# Minibinder variants against a bacterial HTH merR-type domain-containing protein

Target sequence: MYTIGQLAKRHSISRSTLIYYDRKGILKSSGRSSSNYRAYSEGDAEKLERIIIFRNSGIPLSVIAEIIDKDTDEVESALEHRLTSINQEIQRLRSQQKIIVDLIKSKDTIQNTRIITKKKWVAMLQAAGLDETGMKNWHIEFEKSCPEAHQDFLESIGIADTEIDSIRAWSKNVI

Starting binder: SELREDMEFFLPRLRRWADRLRRKIDRADRSGGSSDEDGSRNSSRRRFLRMLEAMISRLEELLSN

Co-folded model of the target and the binder:
């Protein structure tokens, strides 16, 4: 059995948080000590650990209150909803990133920036020991192995969409 | 130098691709019942992995100088 202070210290939360959970019915103590203080069982401590995991995953406390005593299907549904929300936020942030990159590239030096980025990539391949044929073979093998990753890479070094299409087209043409 | 900075920029990315490619190859090998198409895809992946590893080794050598 744990006192409220022991349980709070064990999980690095405030006593006020535990009192709040008790008032809201999220986590009630299992009993009282001989001195009439709240007493928490090992089962209560395990339930608190689950509550903290869900809270740290960003699930709202109101949702945690609804699912903490529910079956596996309801918990799984809540986690899937949270994961969907996270994926949507990632997509939003990636879209914002692309807009900022495009704004930087719309300055006077956009064409020079793209040329410089391509030149840097070519210089890196040459430093790695690839001649012109080796660079072509590198792109050919990249396209064969991981076509979506090849697209993502070419975008990441700032190559224009029309040039990406050209590179991928000849990378697919095994001559 | 500018070239050294470029190499330091790309080297972690090449390592991540090599790691992902190794995991894809290992997963396909663990499946065990490979068709000829699965074997051909893994042969292409192994060729690209060798190219990536050679590039990584060369860049590491240049950065150590």

Every structure and binding outcome described here is a computational prediction, not a measurement.

## 1. D6E, M7K and L14E

Together, these replacements in the binder's first helix are expected to reduce affinity sharply. Originally, Asp6 rests against the target's Lys120, while Met7 and Leu14 graze its Met124. The variant cannot be placed reliably, perhaps because new charges flank that nonpolar side chain.

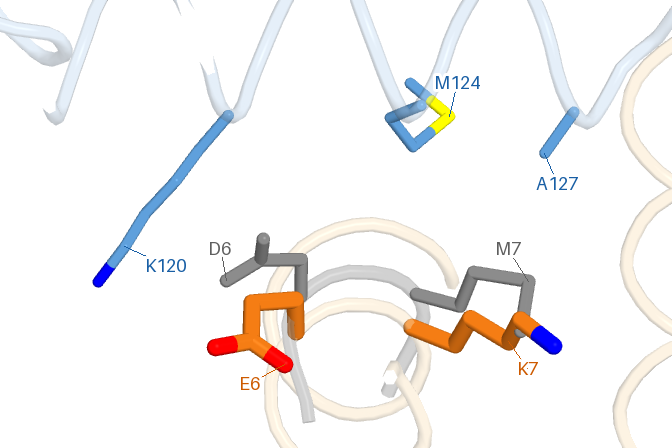
D6E and M7K overlaid on the earlier pose near Lys120, Met124 and Ala127, with old side chains gray, new ones orange and target residues blue. Each close-up shows one of several predicted models, with close polar atoms joined by dashes; the text follows the consensus of the predictions, so the two can differ.

## 2. F48L, R58M and L59V

With these second-helix replacements, the modelled interface deteriorates greatly. Binder Phe48 normally lies among the target's Trp138, Glu141, Phe142 and Ser145, while Arg58 and Leu59 meet its Ala128. No dependable pose emerges; smaller side chains at 48 and 59 may cover too little surface.

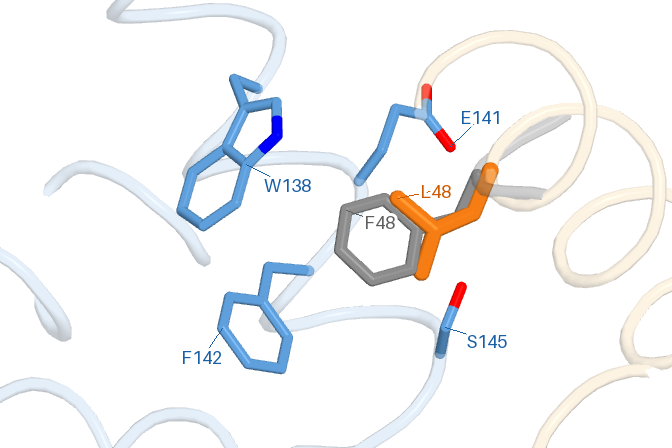
F48L overlaid on the earlier pose beside target Trp138, Glu141, Phe142 and Ser145.

## 3. W17Y, F48Y and L59F

This combination is expected to reduce affinity. The binder shifts, and Tyr17 trades the target's Trp138 and Phe142 for Asp152, keeping Phe153. Tyr48 retains only target Phe142, while Phe59 keeps the leucine's partners, Met124 and Ala128. Added hydroxyls may suit the aromatic patch poorly, but no replacement is tested separately here.

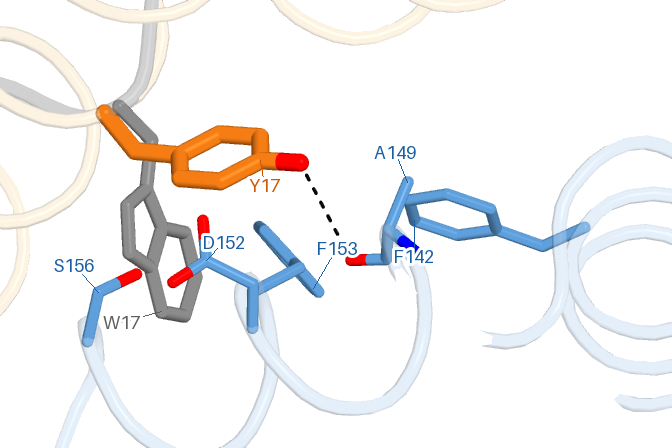
W17Y near target Phe142, Asp152 and Phe153, with the old binder overlaid on the new pose.

## 4. F48H, M55I and R58I

The modelled interface deteriorates severely in this variant. Binder Met55 had reached the target's Leu125, Ala128 and Trp138, but now the binding position is uncertain. A polar ring at 48 could be responsible, as could branched isoleucines that reach less far and favor helices less.

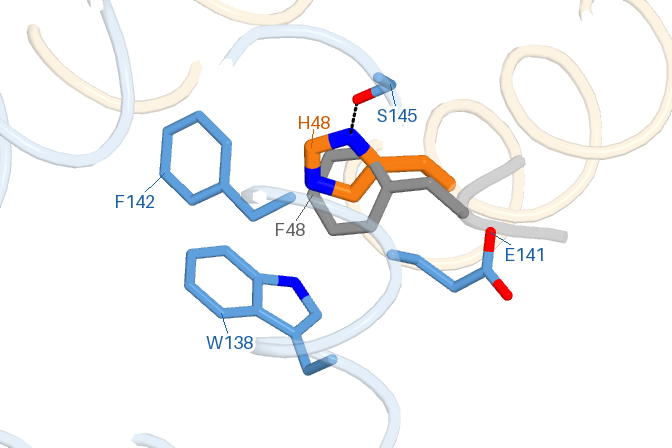
F48H with target Trp138, Glu141, Phe142 and Ser145.

## 5. M51V

On its own, M51V is expected to reduce affinity. The binder's methionine lies against target Trp138 and Glu141, whereas valine only brushes Trp138, suggesting that reach matters. Elsewhere, binder Leu3 loses target Ala123, and binder Trp17 loses Phe153.

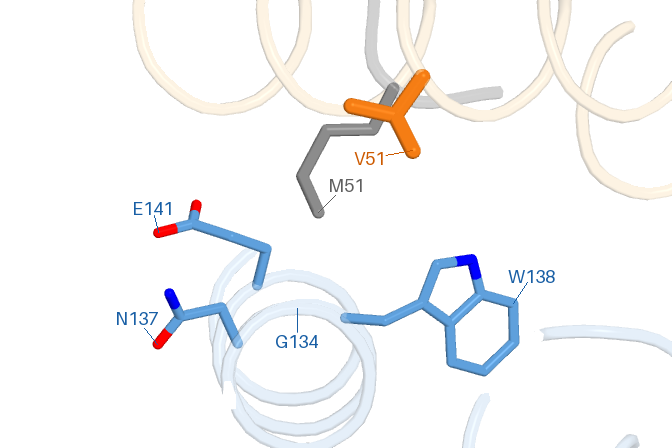
M51V with target Gly134, Asn137, Trp138 and Glu141.

## 6. R58F

Under R58F, the modelled interface deteriorates. The binder's arginine leans on target Ala128, but with phenylalanine no trustworthy pose is found. A flexible chain with a water-friendly tip may fit here better than a rigid ring.

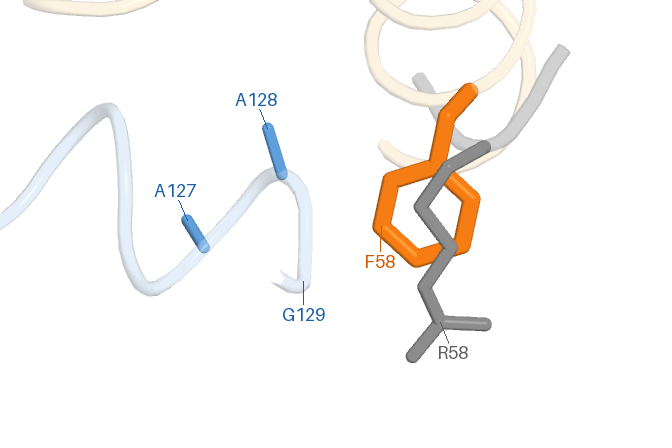
R58F with target Ala127, Ala128 and Gly129.

## 7. L59F

Taken alone, L59F is expected to enhance affinity greatly, and the variant becomes the best design so far. Like leucine, phenylalanine contacts the target's Met124 and Ala128, but its broad ring probably covers them more fully. Binder Leu3 and Asp6 also gain Met124, and Asp6 reaches target Ile116, although binder Met55 loses Ala128. The setback in variant 3 therefore likely involves its tyrosines.

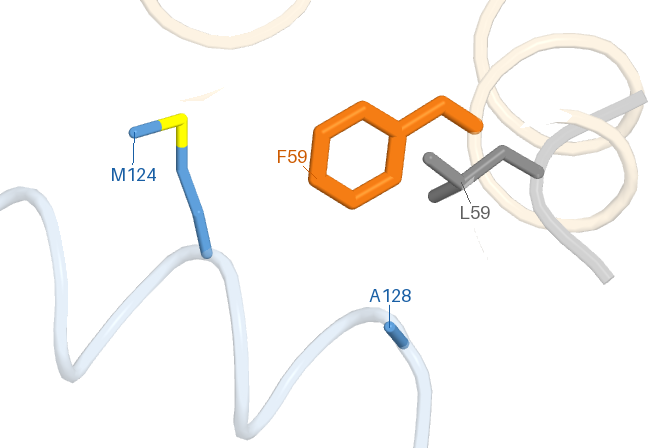
L59F with target Met124 and Ala128.

## 8. D6F, K24Y and F48N

Added to the Phe59 design, these replacements make the modelled interface deteriorate sharply. Binder Asp6 had formed salt bridges with target Arg114 and Lys120, which phenylalanine cannot do, and Asn48 removes a well-connected ring. Binder Lys24 had only skimmed target Cys146. Without a reliable pose, the causes remain unresolved.

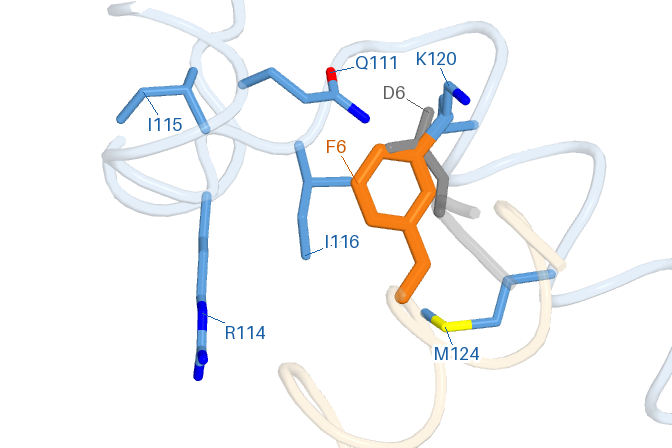
D6F amid target Arg114, Ile116, Lys120 and Met124.

## 9. F48D

A large reduction in affinity is expected from F48D alone. The binder no longer docks convincingly. Aspartate probably fails to cover the target's Trp138 and Phe142 as the ring did, and it would bring negative charge near target Glu141.

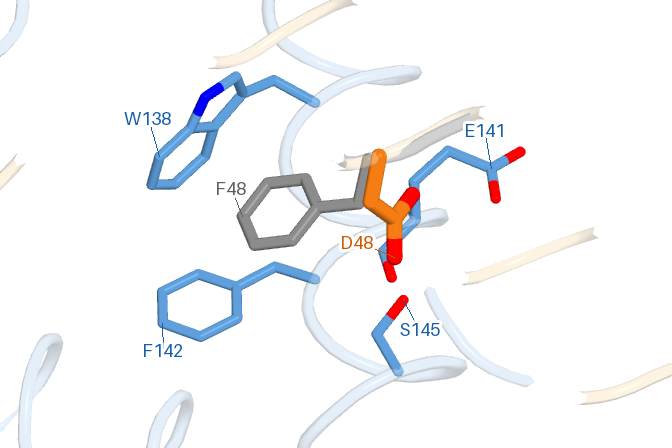
F48D overlaid on the earlier pose beside target Trp138, Glu141, Phe142 and Ser145.

## 10. D6Y, F9S and S44D

The modelled interface deteriorates with this trio. Tyr6 still touches the target's Lys120 and Met124 but forfeits the salt bridges, and Ser9 gives up the phenylalanine's hold on target Arg114 and Ile116. Asp44 preserves the serine's contact with target Lys144 and backbone hydrogen bond to Ser145, so the first-helix losses seem the likelier cause.

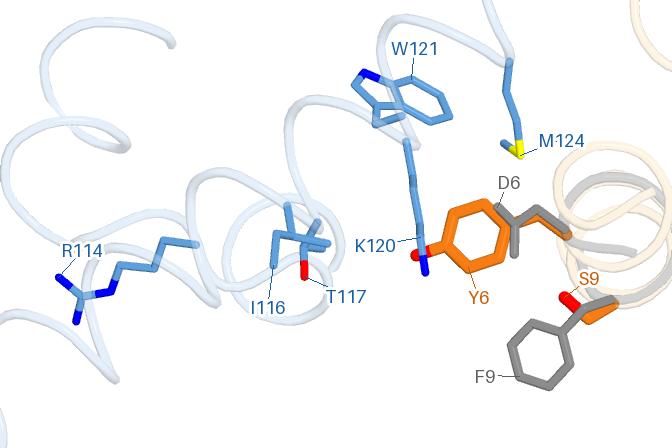
D6Y and F9S near target Arg114, Ile116, Lys120 and Met124.

## 11. L3Q, F48Q and R58S

These replacements are expected to reduce affinity greatly. Glutamines displace binder Leu3, which touched target Ala123 and Met124, and the ring at 48, while Ser58 may be too short to reach target Ala128. The pose becomes uncertain, plausibly through lost hydrophobic contact.

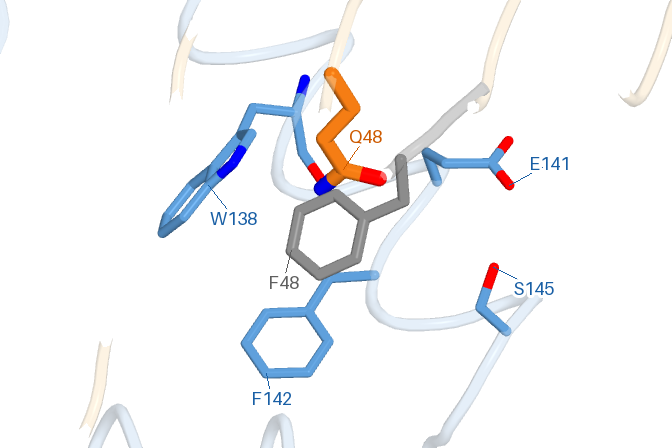
F48Q with target Trp138, Glu141, Phe142 and Ser145.

## 12. D6Y, M51K and M55I

Here the modelled interface deteriorates drastically. In the best design so far, both binder methionines adjoin target Trp138, with Met55 also reaching Trp121 and Leu125. Adding charge at 51, shortening 55 and removing the acid at 6 could each contribute, but there is no credible pose to inspect.

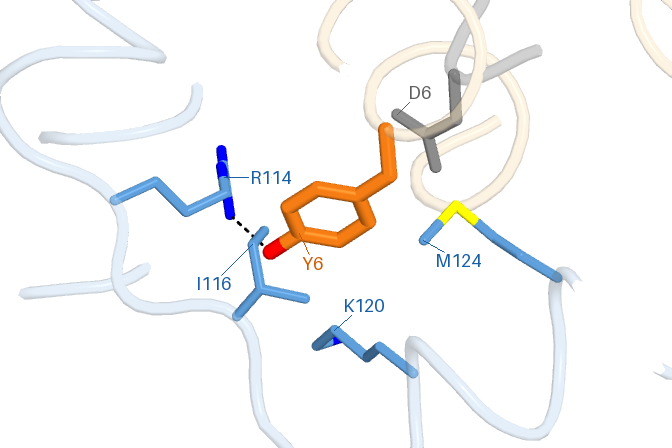
D6Y with target Arg114, Ile116, Lys120 and Met124.

## 13. E5D, L21H and M51R

Affinity is expected to fall steeply with this set. The shorter Asp5 loses the glutamate's salt bridge to target Arg114. Arg51 merely brushes target Glu141, abandoning Asn137 and Trp138, which suggests that an opposite charge cannot substitute for methionine's fit. His21 settles against target Cys146, which leucine only grazed, but this and other first-helix gains do not compensate.

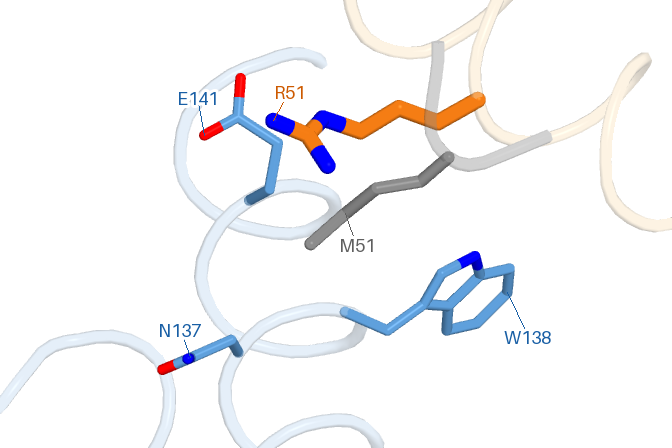
M51R with target Asn137, Trp138 and Glu141.

## 14. R58W

The modelled interface deteriorates greatly with R58W. Tryptophan keeps target Ala128 and adds contact with Ala127, including a hydrogen bond to its backbone, while binder Met51 loses target Asn137. These contacts do not explain so large a decline, though it echoes R58F.

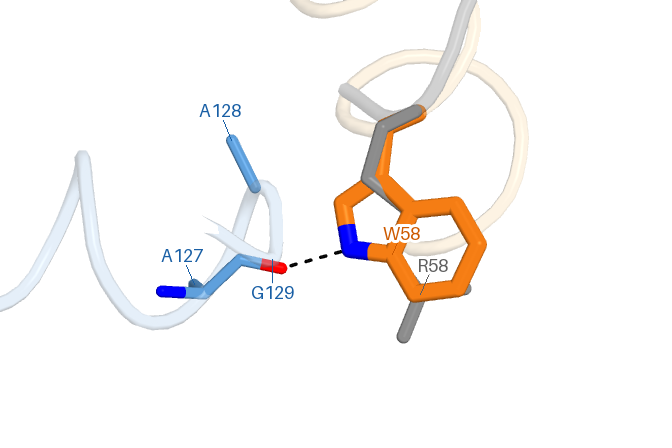
R58W with target Ala127, Ala128 and Gly129.

## 15. F59M

Replacement F59M is expected to reduce affinity. Methionine keeps the target's Met124 but lets go of Ala128, and binder Met55 loses target Trp121. As with leucine, hydrophobicity without the ring's breadth appears less effective.

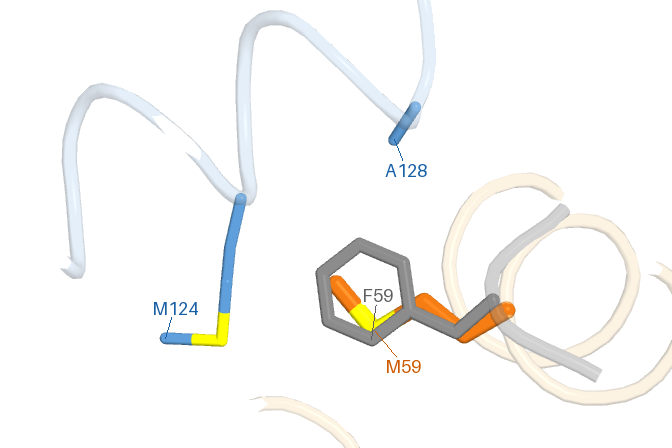
F59M with target Met124 and Ala128.

## 16. E5L, E8A and W17M

With these replacements the modelled interface improves, and all three are kept. Leu5 lies along target Arg114, whose salt bridge passes from binder Glu5 to Glu2, at the cost of Glu2's bridge to target Lys120. Met17 retains the target's Trp138 and Phe142, leaving Phe153 to binder Arg13. Neither glutamate nor alanine at 8 contacts the target consistently. The gain cannot be assigned to any single replacement.

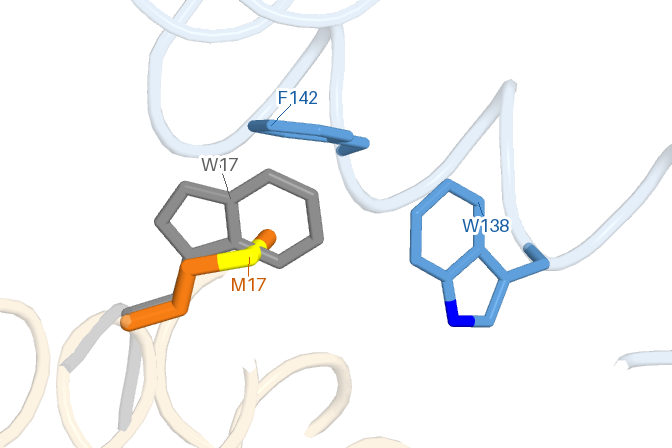
W17M beside target Trp138 and Phe142, with the old binder overlaid on the new pose.

Variant 16 is the best design overall. It carries E5L, E8A, W17M and L59F, and is expected to bind far more strongly than the starting binder.

Final binder: SELRLDMAFFLPRLRRMADRLRRKIDRADRSGGSSDEDGSRNSSRRRFLRMLEAMISRFEELLSN

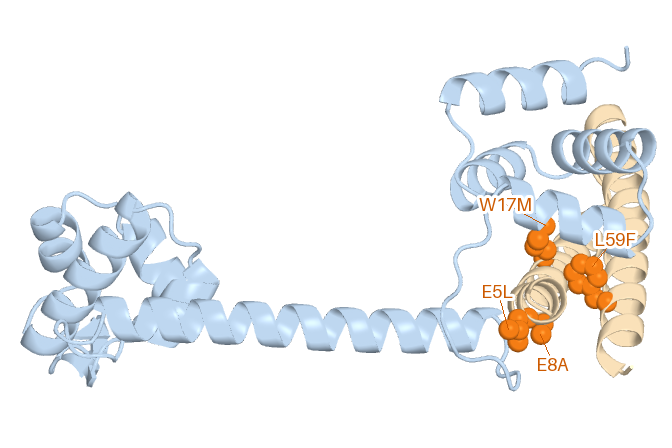
The final complex, with the target pale blue, the binder pale orange and side chains that differ from the start as orange spheres.

The predictions favor broad hydrophobic coverage of the target's helices. On the binder's second helix, that means Phe48 against target Trp138 and Phe142, long, uncharged methionines at 51 and 55 beside Trp138, and Phe59 over Met124 and Ala128. Single replacements support the choices at 48, 51 and 59, whereas 55 changes only in combinations.

On the first helix, the favored design sets Leu3, Phe9 and Phe10 against the target surface spanning Ile116 to Met124, and accommodates methionine at 17. Its acidic Glu2 and Asp6 pair with target Arg114, and Asp6 also with Lys120. The evidence for these positions is less direct.

The predictions argue against aspartate at binder position 48, a short side chain at 51 and aromatic rings in place of Arg58. More tentatively, they discourage other polar residues at 48, positive charge at 51 and removal of the acid at 6.